User: A phenylalanine on one of the target's helices lies in the middle of this site, with a methionine and two aspartates nearby. The target is phosphoribosylpyrophosphate synthetase from Bacteroidota, possibly just one domain, and the binder is an antibody Fv.

Target: MTLNGYDTLVEASNDLRKRGFTARYELKGNKLENIETHKTYQPEDLQIVEYHRFEGKSNPADSAIIFALEMIGEEEKGTVIMNYSSEVNMDLFAFMDKVRIKPSVSD

Starting design: VH: QVQLVQSGSEVKKPGASVKVSCKASGYTYPSGLVSWVRQAPGQGLEWMGWIMPSFGFAKYGNNLQGRVTVTTDTSTATAYMEVRSLTSDDTAVYYCARMGLVIFKYYTTVWGQGTLVTVSS VL: DVVMTQSPLSLPVTLGQPASISCRSSQSLLNSNGYILLNWFQQRPGQSPRRLIYKASNLASGVPDRFSGSGSGTTFTLKISRVEAEDVGIYYCMQTLTATLTFGQGTKVEIK

The two are predicted to dock like this:
């Protein structure tokens, strides 16, 4: 199982980087952007390899999720991190909801 | 056509828990959100929380003080909502609603028929 | 949380006449793609809510064209051009911009 397998976001981010998920992405408008190269991707260009949730103990604003992504047809791999406090914009959620999950690991 | 079918009405005593089911029919386990909304007698709609079935994570309303849990079972296309530590103030009709991403991202497309939960001593 | 405020809360109407319901948000509902994430629902007596309007001005499938929605920024309006008996019920606005979804208080429409 590769879901929720880490105790902290830092631990997950570090391990995913060691495993080759080195690119970092942010949502810009309706496209996901590699923050170093400024290349942009649509949901159809990506798949989710794994994701990990981190819930704040007493403060929901500390809650986050990290997604490990592969670029379909390319060797580029990376992560996107999302905080899901009550004031976070739903746009990234909507983007990630359209991205296919790689069929291999289930709940 | 997509339908959401909820479990039947329930009568509970204060301090008990209730779990309401919401089964999607007419389509596969899809993207989007399942939201839960309640309506006390003579009052307006109150959002309780949602779950994203794709990732299994949920967001709750602050007004419920951690008493609510929402879950899904993807194999049966069924969402669940549980309210613990019931009081008479929890007497309401509980609705599930599907929010889809069809065409333009965020809108509620279908509501369940509602489940009356009555809490009385 | 985004506060949604409706007015009026009670709206007696005359058959065949226009009706208008206002909704105000505590912040802009415009998302990064230029969409306004404001919805209108109708709840007839004894029924589940149904969608009337999405994205502030788009009529949902199966909704009569006597219904229309408008607005931008923080102020939104639902209009019924000619009220019919079947339009009795409670009307709600709801925003879906943020992770915490919020409704207006509701506007009860009744025939005078």
């Amino acid at each position: 199982m590769t879901l929720n397998g880490y105790d902290t976001l830092v631990e997950a981010s570090n391990d995913l980087r060691k495993r080759g998920f080195t690119a970092r992405y942010e949502l810009k408008g309706n496209k996901l952007e590699n923050i170093e190269t400024h290349k942009t991707y649509q949901p159809e260009d990506l798949q989710i390899v794994e994701y990990h949730r981190f819930e704040g103990k007493s403060n929901p604003a500390d809650s986050a999720i990290i997604f490990a992504l592969e670029m379909i047809g390319e060797e580029e791999k990376g992560t996107v991190i999302m905080n899901y406090s009550s004031e976070v914009n739903m746009d990234l959620f909507a983007f990630m909801d359209k991205v296919r999950i790689k069929p291999s690991v289930s709940d | 056509q997509v339908q959401l079918v909820q479990s039947g009405s329930e009568v509970k005593k204060p301090g008990a828990s209730v779990k309401v089911s919401c089964k999607a029919s007419g389509y596969t386990y899809p993207s989007g959100l399942v939201s839960w909304v309640r309506q006390a007698p003579g009052q307006g709609l109150e959002w309780m929380g949602w779950i994203m079935p794709s990732f299994g994570f949920a967001k709750y309303g602050n007004n419920l003080q951690g008493r609510v849990t929402v879950t899904t079972d993807t194999s049966t296309a069924t969402a669940y909502m549980e309210v613990r530590s019931l009081t008479s103030d929890d007497t309401a009709v509980y609705y599930c609603a599907r929010m889809g991403l069809v065409i333009f991202k965020y809108y509620t497309t279908v509501w369940g028929q509602g489940t009356l939960v009555t809490v009385s001593s | 949380d985004v506060v949604m405020t409706q007015s009026p809360l009670s709206l007696p109407v005359t058959l065949g006449q226009p009706a208008s319901i206002s909704c105000r948000s505590s912040q802009s509902l415009l998302n990064s793609n230029g969409y306004i994430l404001l919805n209108w629902f109708q709840q007839r007596p004894g029924q589940s809510p149904r969608r009337l309007i999405y994205k502030a001005s788009n009529l949902a499938s199966g909704v009569p064209d006597r219904f229309s929605g408008s607005g931008s920024g923080t102020t939104f309006t639902l209009k019924i051009s000619r009220v019919e008996a079947e339009d009795v019920g409670i009307y709600y606005c709801m925003q879906t911009l943020t992770a915490t979804l919020t409704f207006g208080q509701g506007t009860k429409v009744e025939i005078k």

How should I read the results?

Model: Every structure and every effect on binding comes from computation, with nothing measured. Each mutant is compared with the template, the best design so far. Numbering runs sequentially along each chain, without an antibody scheme.

User: Heavy Phe57, in CDR-H2, rests against target Arg53, Ile65 and Phe93. What does Phe57 to Asp do?

Model: Predicted affinity decreases sharply, and no reliable pose emerges. A small, charged side chain probably cannot cover the hydrophobic Ile65 and Phe93, even with an arginine nearby.

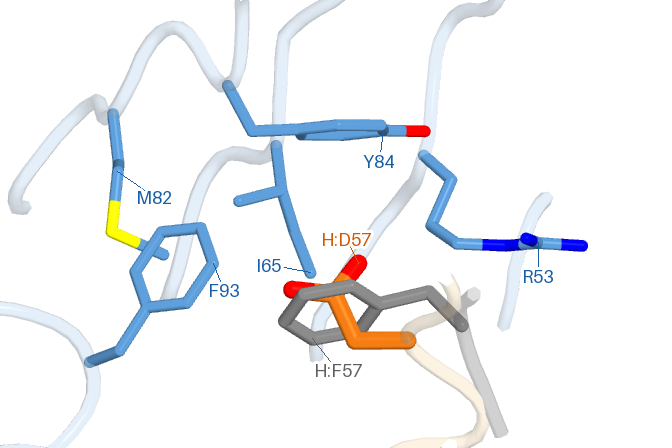
Heavy Phe57 to Asp, overlaid on the template's pose near target Arg53, Ile65 and Phe93, with the old side chain gray, the new one orange and target residues blue. Only one of the repeated predictions is pictured each time, with dashes for its possible hydrogen bonds; a bond that most other predictions lack is treated as absent in the text.

User: Light Thr100, in CDR-L3, only grazes target Ser86. What about Thr100 to Pro?

Model: The mutant ranks worse. Proline makes no steady contact, and heavy Tyr106 loses its hold on target Met90 and Asp91. The rigid ring may alter the loop enough to disturb its neighbors.

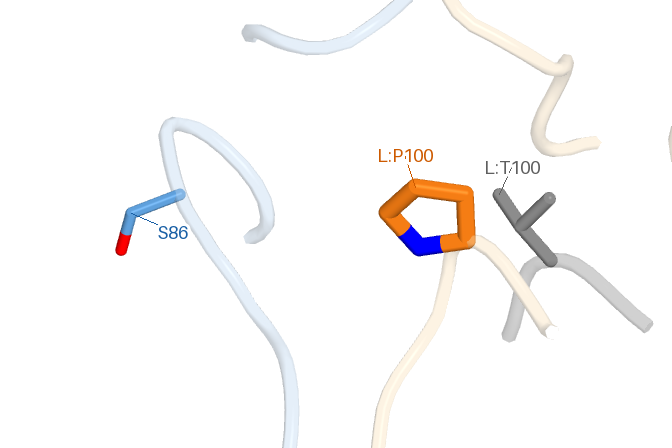
Light Thr100 to Pro beside target Ser86.

User: And heavy Ser31 to Gly? That CDR-H1 serine just brushes target Asp97.

Model: Predicted binding is essentially unchanged, so the template stays. Glycine brushes Asp97 too, suggesting that the hydroxyl contributes little.

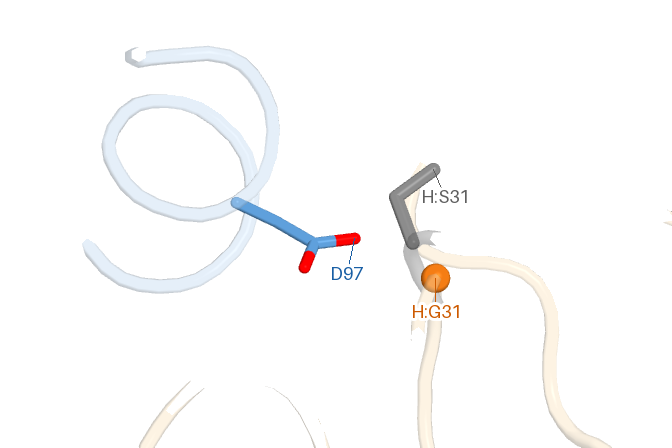
Heavy Ser31 to Gly beside target Asp97.

User: Heavy Ser54 hydrogen-bonds to target Asp97, while heavy Phe55 sits among target Ile48, Tyr51, Phe67, Met96, Asp97 and Ile101. Suppose both become Tyr?

Model: That is a far poorer predicted binder, with no dependable pose. A hydroxyl may be unwelcome in the largely hydrophobic pocket, or a ring may crowd position 54; the pair cannot separate these explanations.

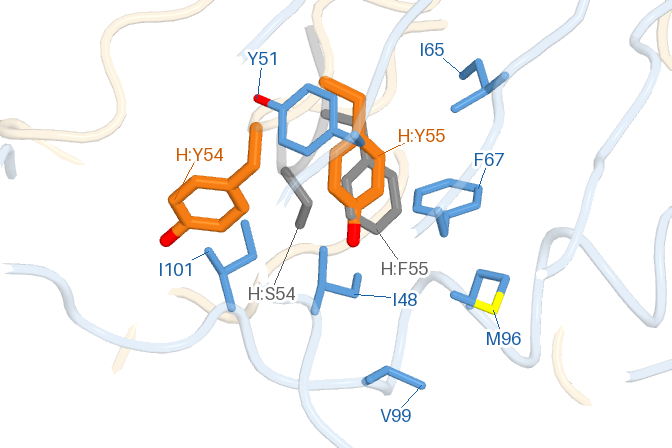
Heavy Ser54 to Tyr and Phe55 to Tyr near target Ile48, Tyr51, Phe67, Met96 and Ile101.

User: Heavy Gly100, in CDR-H3, has no steady contact with the target. Does Gly100 to Glu matter?

Model: Predicted affinity increases, and this becomes the template. The glutamate makes no steady contact either. Elsewhere, heavy Lys59 gains a hydrogen bond to the backbone of target Tyr84 and light Asn31 loses one to target Asp91, so the contacts do not readily explain the gain.

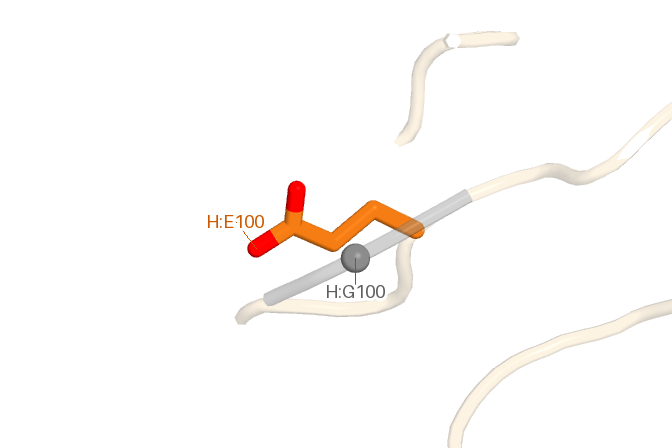
Heavy Gly100 to Glu, with no target residue close enough to draw.

User: Heavy Met52 lies against target Phe93 and Asp97, and heavy Ser54 bonds to Asp97. How do Met52 to Ser and Ser54 to Lys fare together?

Model: Predicted binding is improved, and both are carried forward. The pose shifts, with Ser52 still touching Phe93. Lys54 lies along target Asp97 and Ile101 and hydrogen-bonds to the backbone of Asp97 and Val99, while its own backbone bonds to target Tyr51. A long, positive side chain plausibly suits the carbonyls at this helix end, though the credit belongs to the pair.

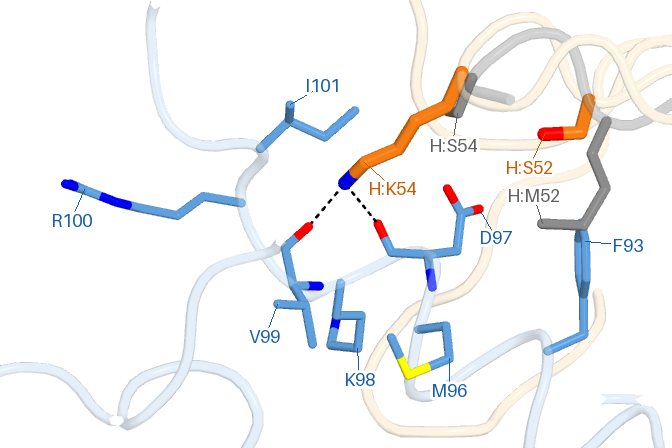
Heavy Met52 to Ser and Ser54 to Lys near target Phe93, Asp97, Val99 and Ile101.

User: Take heavy Ser31 to Met, Leu33 to Ala, Lys54 to Ala and Tyr106 to Ile. On the target, Ser31 skims Asp97, Leu33 meets Phe93, Lys54 makes those bonds, and Tyr106 covers Met90 and Ala94.

Model: This mutant ranks far worse, and its placement is uncertain. Trimming several side chains along the helix probably removes too much support, but no single mutation can be blamed.

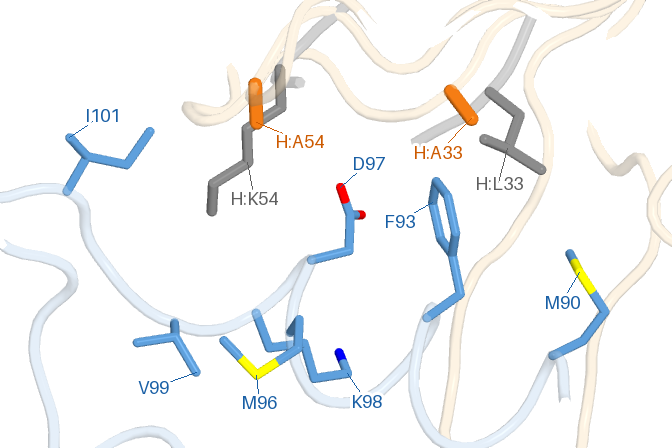
Heavy Lys54 to Ala and Leu33 to Ala near target Met90, Phe93, Asp97 and Val99.

User: The backbone of heavy Gly32 hydrogen-bonds to target Asp97. What happens with Gly32 to Ala?

Model: Predicted binding is weaker. The bond disappears and alanine hardly reaches Asp97. Even a methyl group may prevent the close approach or backbone shape that glycine allows.

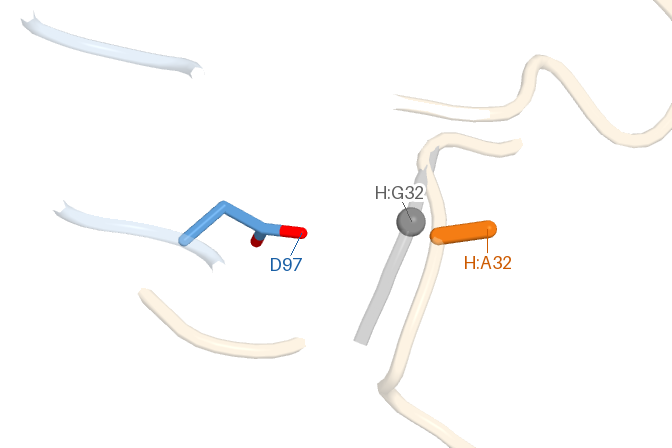
Heavy Gly32 to Ala beside target Asp97.

User: What about heavy Lys54 to Gln and Phe104 to Leu, with light Asn31 to Leu and Thr98 to Asn? On the target, Lys54 holds the helix end, Phe104 touches Asn30, Ala94 and Phe95, light Asn31 bonds to Asp91, and Thr98 grazes Met90.

Model: Predicted binding is reduced. Gln54 bonds to Asp97 but not to Val99 or Tyr51, and Leu104 touches Asp91 instead of its former partners. Light Leu31 and Asn98 both meet target Glu87. The lost hydrogen bonds may outweigh the new ones, though the cause is not isolated.

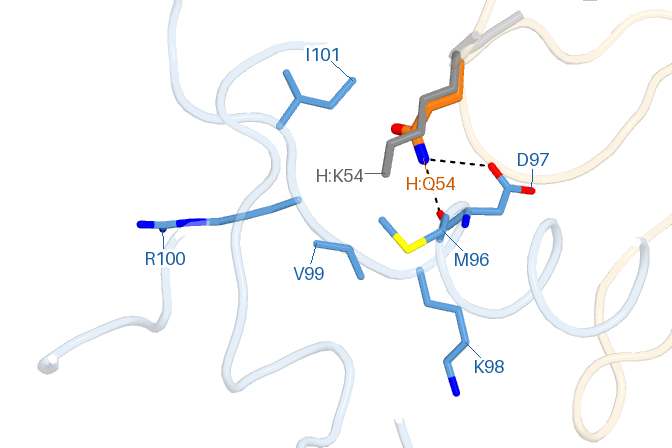
Heavy Lys54 to Gln near target Asp97, Val99 and Ile101.

User: Heavy Phe57 now contacts target Tyr84, Val88 and Phe93. Light Thr98 grazes target Met90, and light Leu37 and Leu101 have no steady contact. What of heavy Phe57 to Ile, with light Leu37 to Phe, Thr98 to Tyr and Leu101 to Trp?

Model: It is a better predicted binder and becomes the template. In a shifted pose, Ile57 fits against target Arg53, Ile65, Tyr84 and Phe93, staying hydrophobic where aspartate did not. Phe37 reaches Met90, Tyr98 lies on target Ser86 and Glu87, and Trp101 makes no steady contact. Broader packing could explain the gain, which belongs to the whole set.

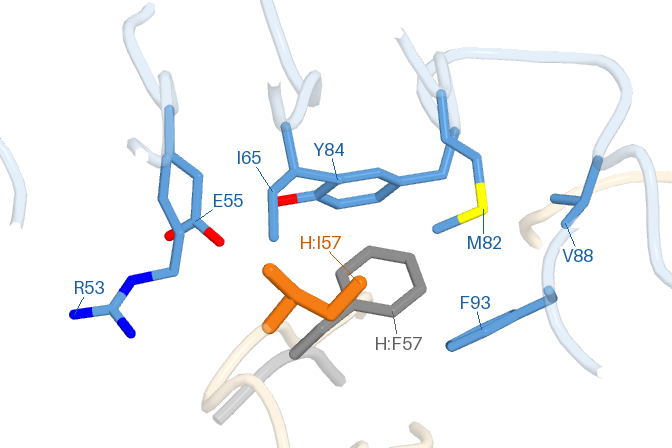
Heavy Phe57 to Ile among target Arg53, Ile65, Tyr84 and Phe93.

User: Heavy Lys54 still bonds to the backbone of target Asp97 and Val99, and heavy Gly56 lightly touches target Arg53. How about Lys54 to Phe with Gly56 to Ser?

Model: Predicted affinity decreases greatly. Phe54 still lies on target Asp97 and Ile101, but its ring cannot replace lysine's hydrogen bonds. Ser56 gains a backbone bond to Arg53, while heavy Phe55 loses target Ile48. Losing the lysine is a plausible cause, although the serine may contribute.

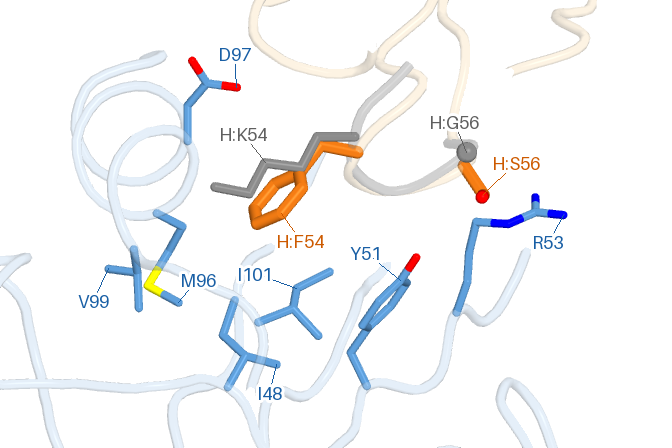
Heavy Lys54 to Phe and Gly56 to Ser near target Arg53, Asp97, Val99 and Ile101.

User: Heavy Phe55's pocket now also includes target Ile65 and Phe93, and its backbone bonds to target Arg53. What does Phe55 to Thr do?

Model: Predicted binding is much weaker, with no trustworthy pose. This mutation stands alone, so it points to Phe55 as an anchor. Threonine is probably too short and polar to fill the pocket.

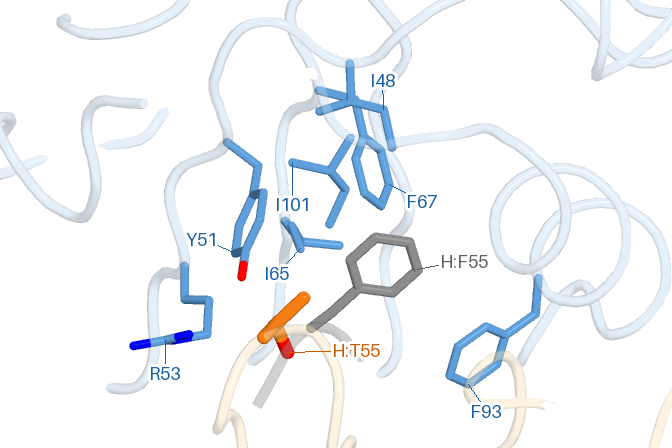
Heavy Phe55 to Thr, overlaid on the template's pose among target Ile48, Tyr51, Ile65, Phe67 and Phe93.

User: And heavy Gly56 to Lys, where the glycine only skims target Arg53?

Model: It ranks about the same and is not kept. Lysine just brushes target Arg53 and Asp107, so this position seems to have room for a side chain without rewarding this one.

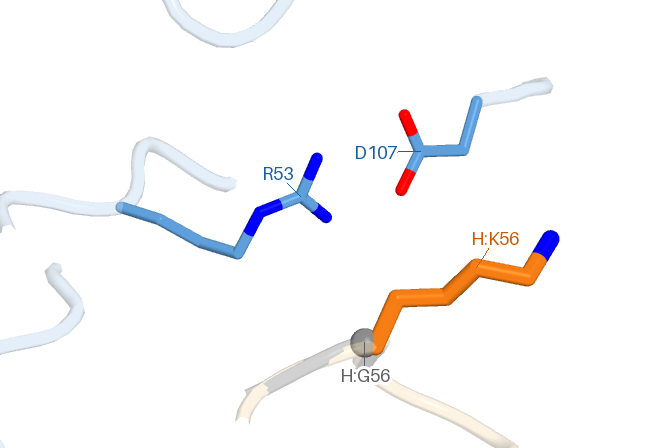
Heavy Gly56 to Lys near target Arg53 and Asp107.

User: Consider heavy Phe55 to Ile with heavy Leu101 to Ser. Phe55 occupies the pocket, and Leu101 covers target Phe93, Ala94 and Asp97.

Model: The pair ranks far worse. The pose shifts, and Ile55 retains only target Tyr51, Phe67 and Phe93. Ser101 forms hydrogen bonds with Ala94 and target Lys98 but leaves Phe93. Both mutations shrink hydrophobic cover, and the polar contacts apparently do not compensate.

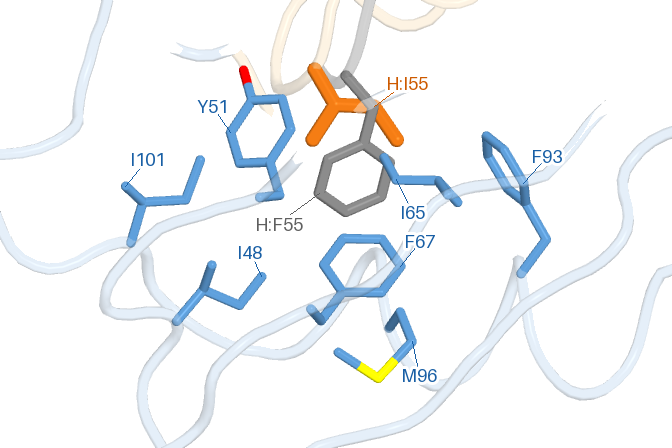
Heavy Phe55 to Ile among target Ile48, Tyr51, Phe67, Phe93 and Met96.

User: Heavy Phe104 rests on target Gly29 and Asn30, and light Asn33 is in faint contact with target Asn89 and Asp91. What about Phe104 to Gly with Asn33 to Arg?

Model: Predicted binding is about unchanged, and the template stands. Gly104 scarcely touches the target, while Arg33 forms a salt bridge with Asp91 and bonds to the Gly29 backbone. A gain may be offsetting a loss, or neither may matter much.

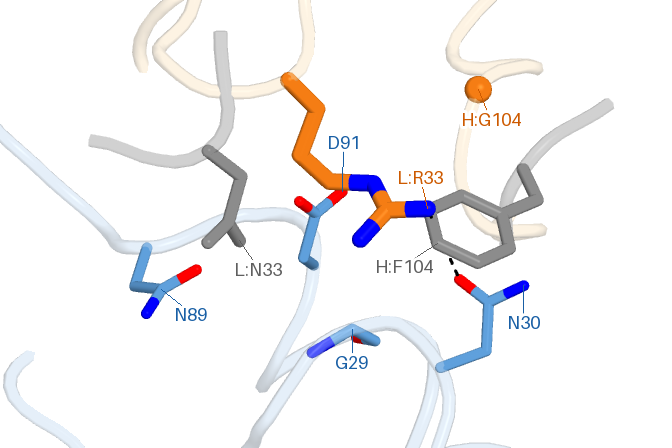
Light Asn33 to Arg and heavy Phe104 to Gly near target Gly29, Asn30 and Asp91.

User: Heavy Lys59 hydrogen-bonds to the backbone of target Ser85. How does Lys59 to Met do?

Model: It is a poorer predicted binder. Methionine lies against target Tyr84 and Ser85 without that bond, and heavy Trp50 loses Tyr84. This stretch of backbone seems to prefer a hydrogen-bond donor to a nonpolar chain of similar length.

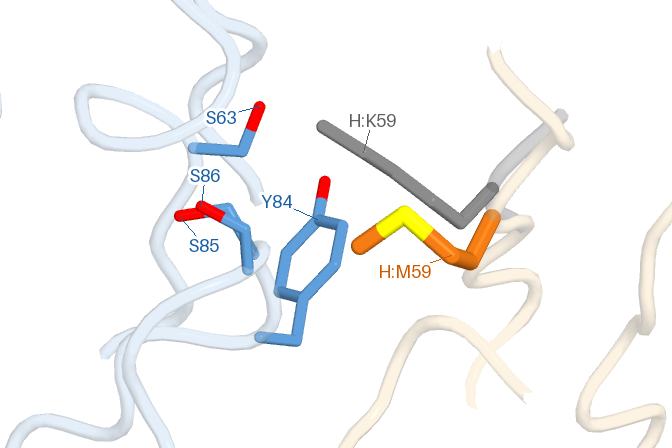
Heavy Lys59 to Met beside target Tyr84 and Ser85.

User: Suppose heavy Gly32, light Tyr98 and light Ala99 all become Pro, with light Asn33 to Val. On the target, Gly32 bonds to Asp97, Tyr98 covers Ser86 and Glu87, Ala99 pairs with the Ser86 backbone, and Asn33 grazes Asn89 and Asp91.

Model: Predicted binding is greatly reduced. Pro32 and Val33 make no steady contact, while Pro98 touches target Met90 and Pro99 touches target Ser85. The backbone bonds at 32 and 99 are gone. Proline has no amide hydrogen to donate, which may account for part of the loss.

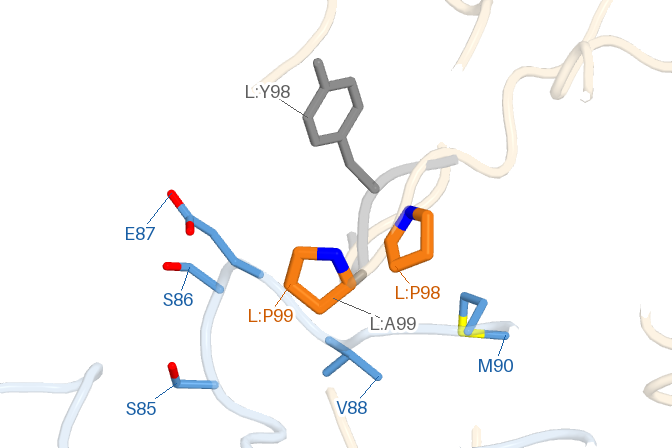
Light Tyr98 to Pro and Ala99 to Pro near target Ser85, Ser86, Glu87 and Met90, with the template overlaid on the new pose.

User: What about heavy Phe55 to Trp and Leu101 to Phe, with light Asn33 to Glu and Tyr35 to Phe? Phe55 fills the pocket, Leu101 covers the target helix, and both light residues graze target Asp91.

Model: This mutant ranks much worse. Trp55 keeps most pocket contacts, but Phe101 holds only target Ala94, and both lose target Asp97. Glu33 skims target Leu27 to Gly29, and Phe35 has no steady contact. The larger rings may fit poorly, though the light mutations could share the blame.

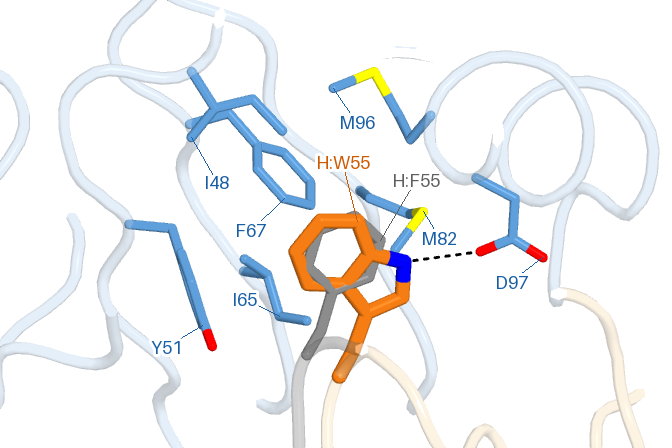
Heavy Phe55 to Trp among target Ile48, Tyr51, Ile65, Phe67 and Met96.

User: Which design comes out best?

Model: The one with heavy Met52 to Ser, Ser54 to Lys, Phe57 to Ile and Gly100 to Glu, plus light Leu37 to Phe, Thr98 to Tyr and Leu101 to Trp. It ranks far better than the start, and its interface is modelled with confidence.

Final design: VH: QVQLVQSGSEVKKPGASVKVSCKASGYTYPSGLVSWVRQAPGQGLEWMGWISPKFGIAKYGNNLQGRVTVTTDTSTATAYMEVRSLTSDDTAVYYCARMELVIFKYYTTVWGQGTLVTVSS VL: DVVMTQSPLSLPVTLGQPASISCRSSQSLLNSNGYIFLNWFQQRPGQSPRRLIYKASNLASGVPDRFSGSGSGTTFTLKISRVEAEDVGIYYCMQTLYATWTFGQGTKVEIK

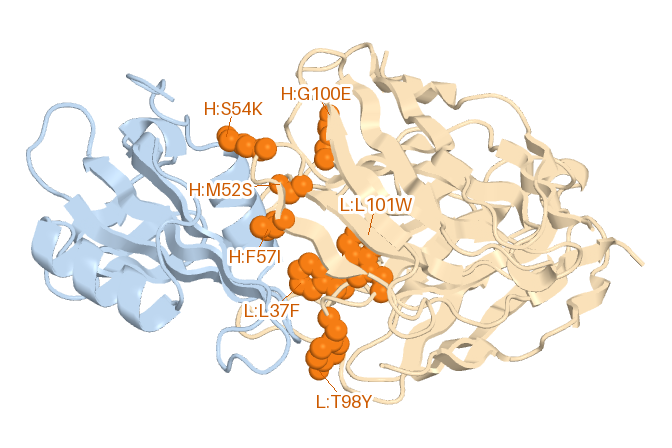
The final complex, with the target pale blue, the binder pale orange and side chains that differ from the start as orange spheres.

User: So what does this target want from a binder?

Model: The predictions favor phenylalanine at heavy 55, filling the pocket lined by target Ile48, Tyr51, Ile65, Phe67 and Met96. They also favor hydrophobic cover around target Phe93, supplied by heavy Leu33, Trp50, Ile57 and Leu101.

Around that core, they favor hydrogen bonds: heavy Gly32 to target Asp97, heavy Lys54 to the backbone of target Asp97 and Val99, and heavy Lys59 to that of target Ser85. Light Leu97 and Ala99 pair with the backbone of target Val88 and Ser86, while light Phe37 and Tyr98 add packing. The evidence for Lys54 and those aromatics comes only from combined mutations, and the benefit of heavy Glu100 remains unexplained.

They disfavor aspartate at heavy 57, a side chain at heavy 32, methionine at heavy 59 and proline in CDR-L3. Every mutant that replaces heavy Phe55, alone or with other mutations, is a far poorer predicted binder.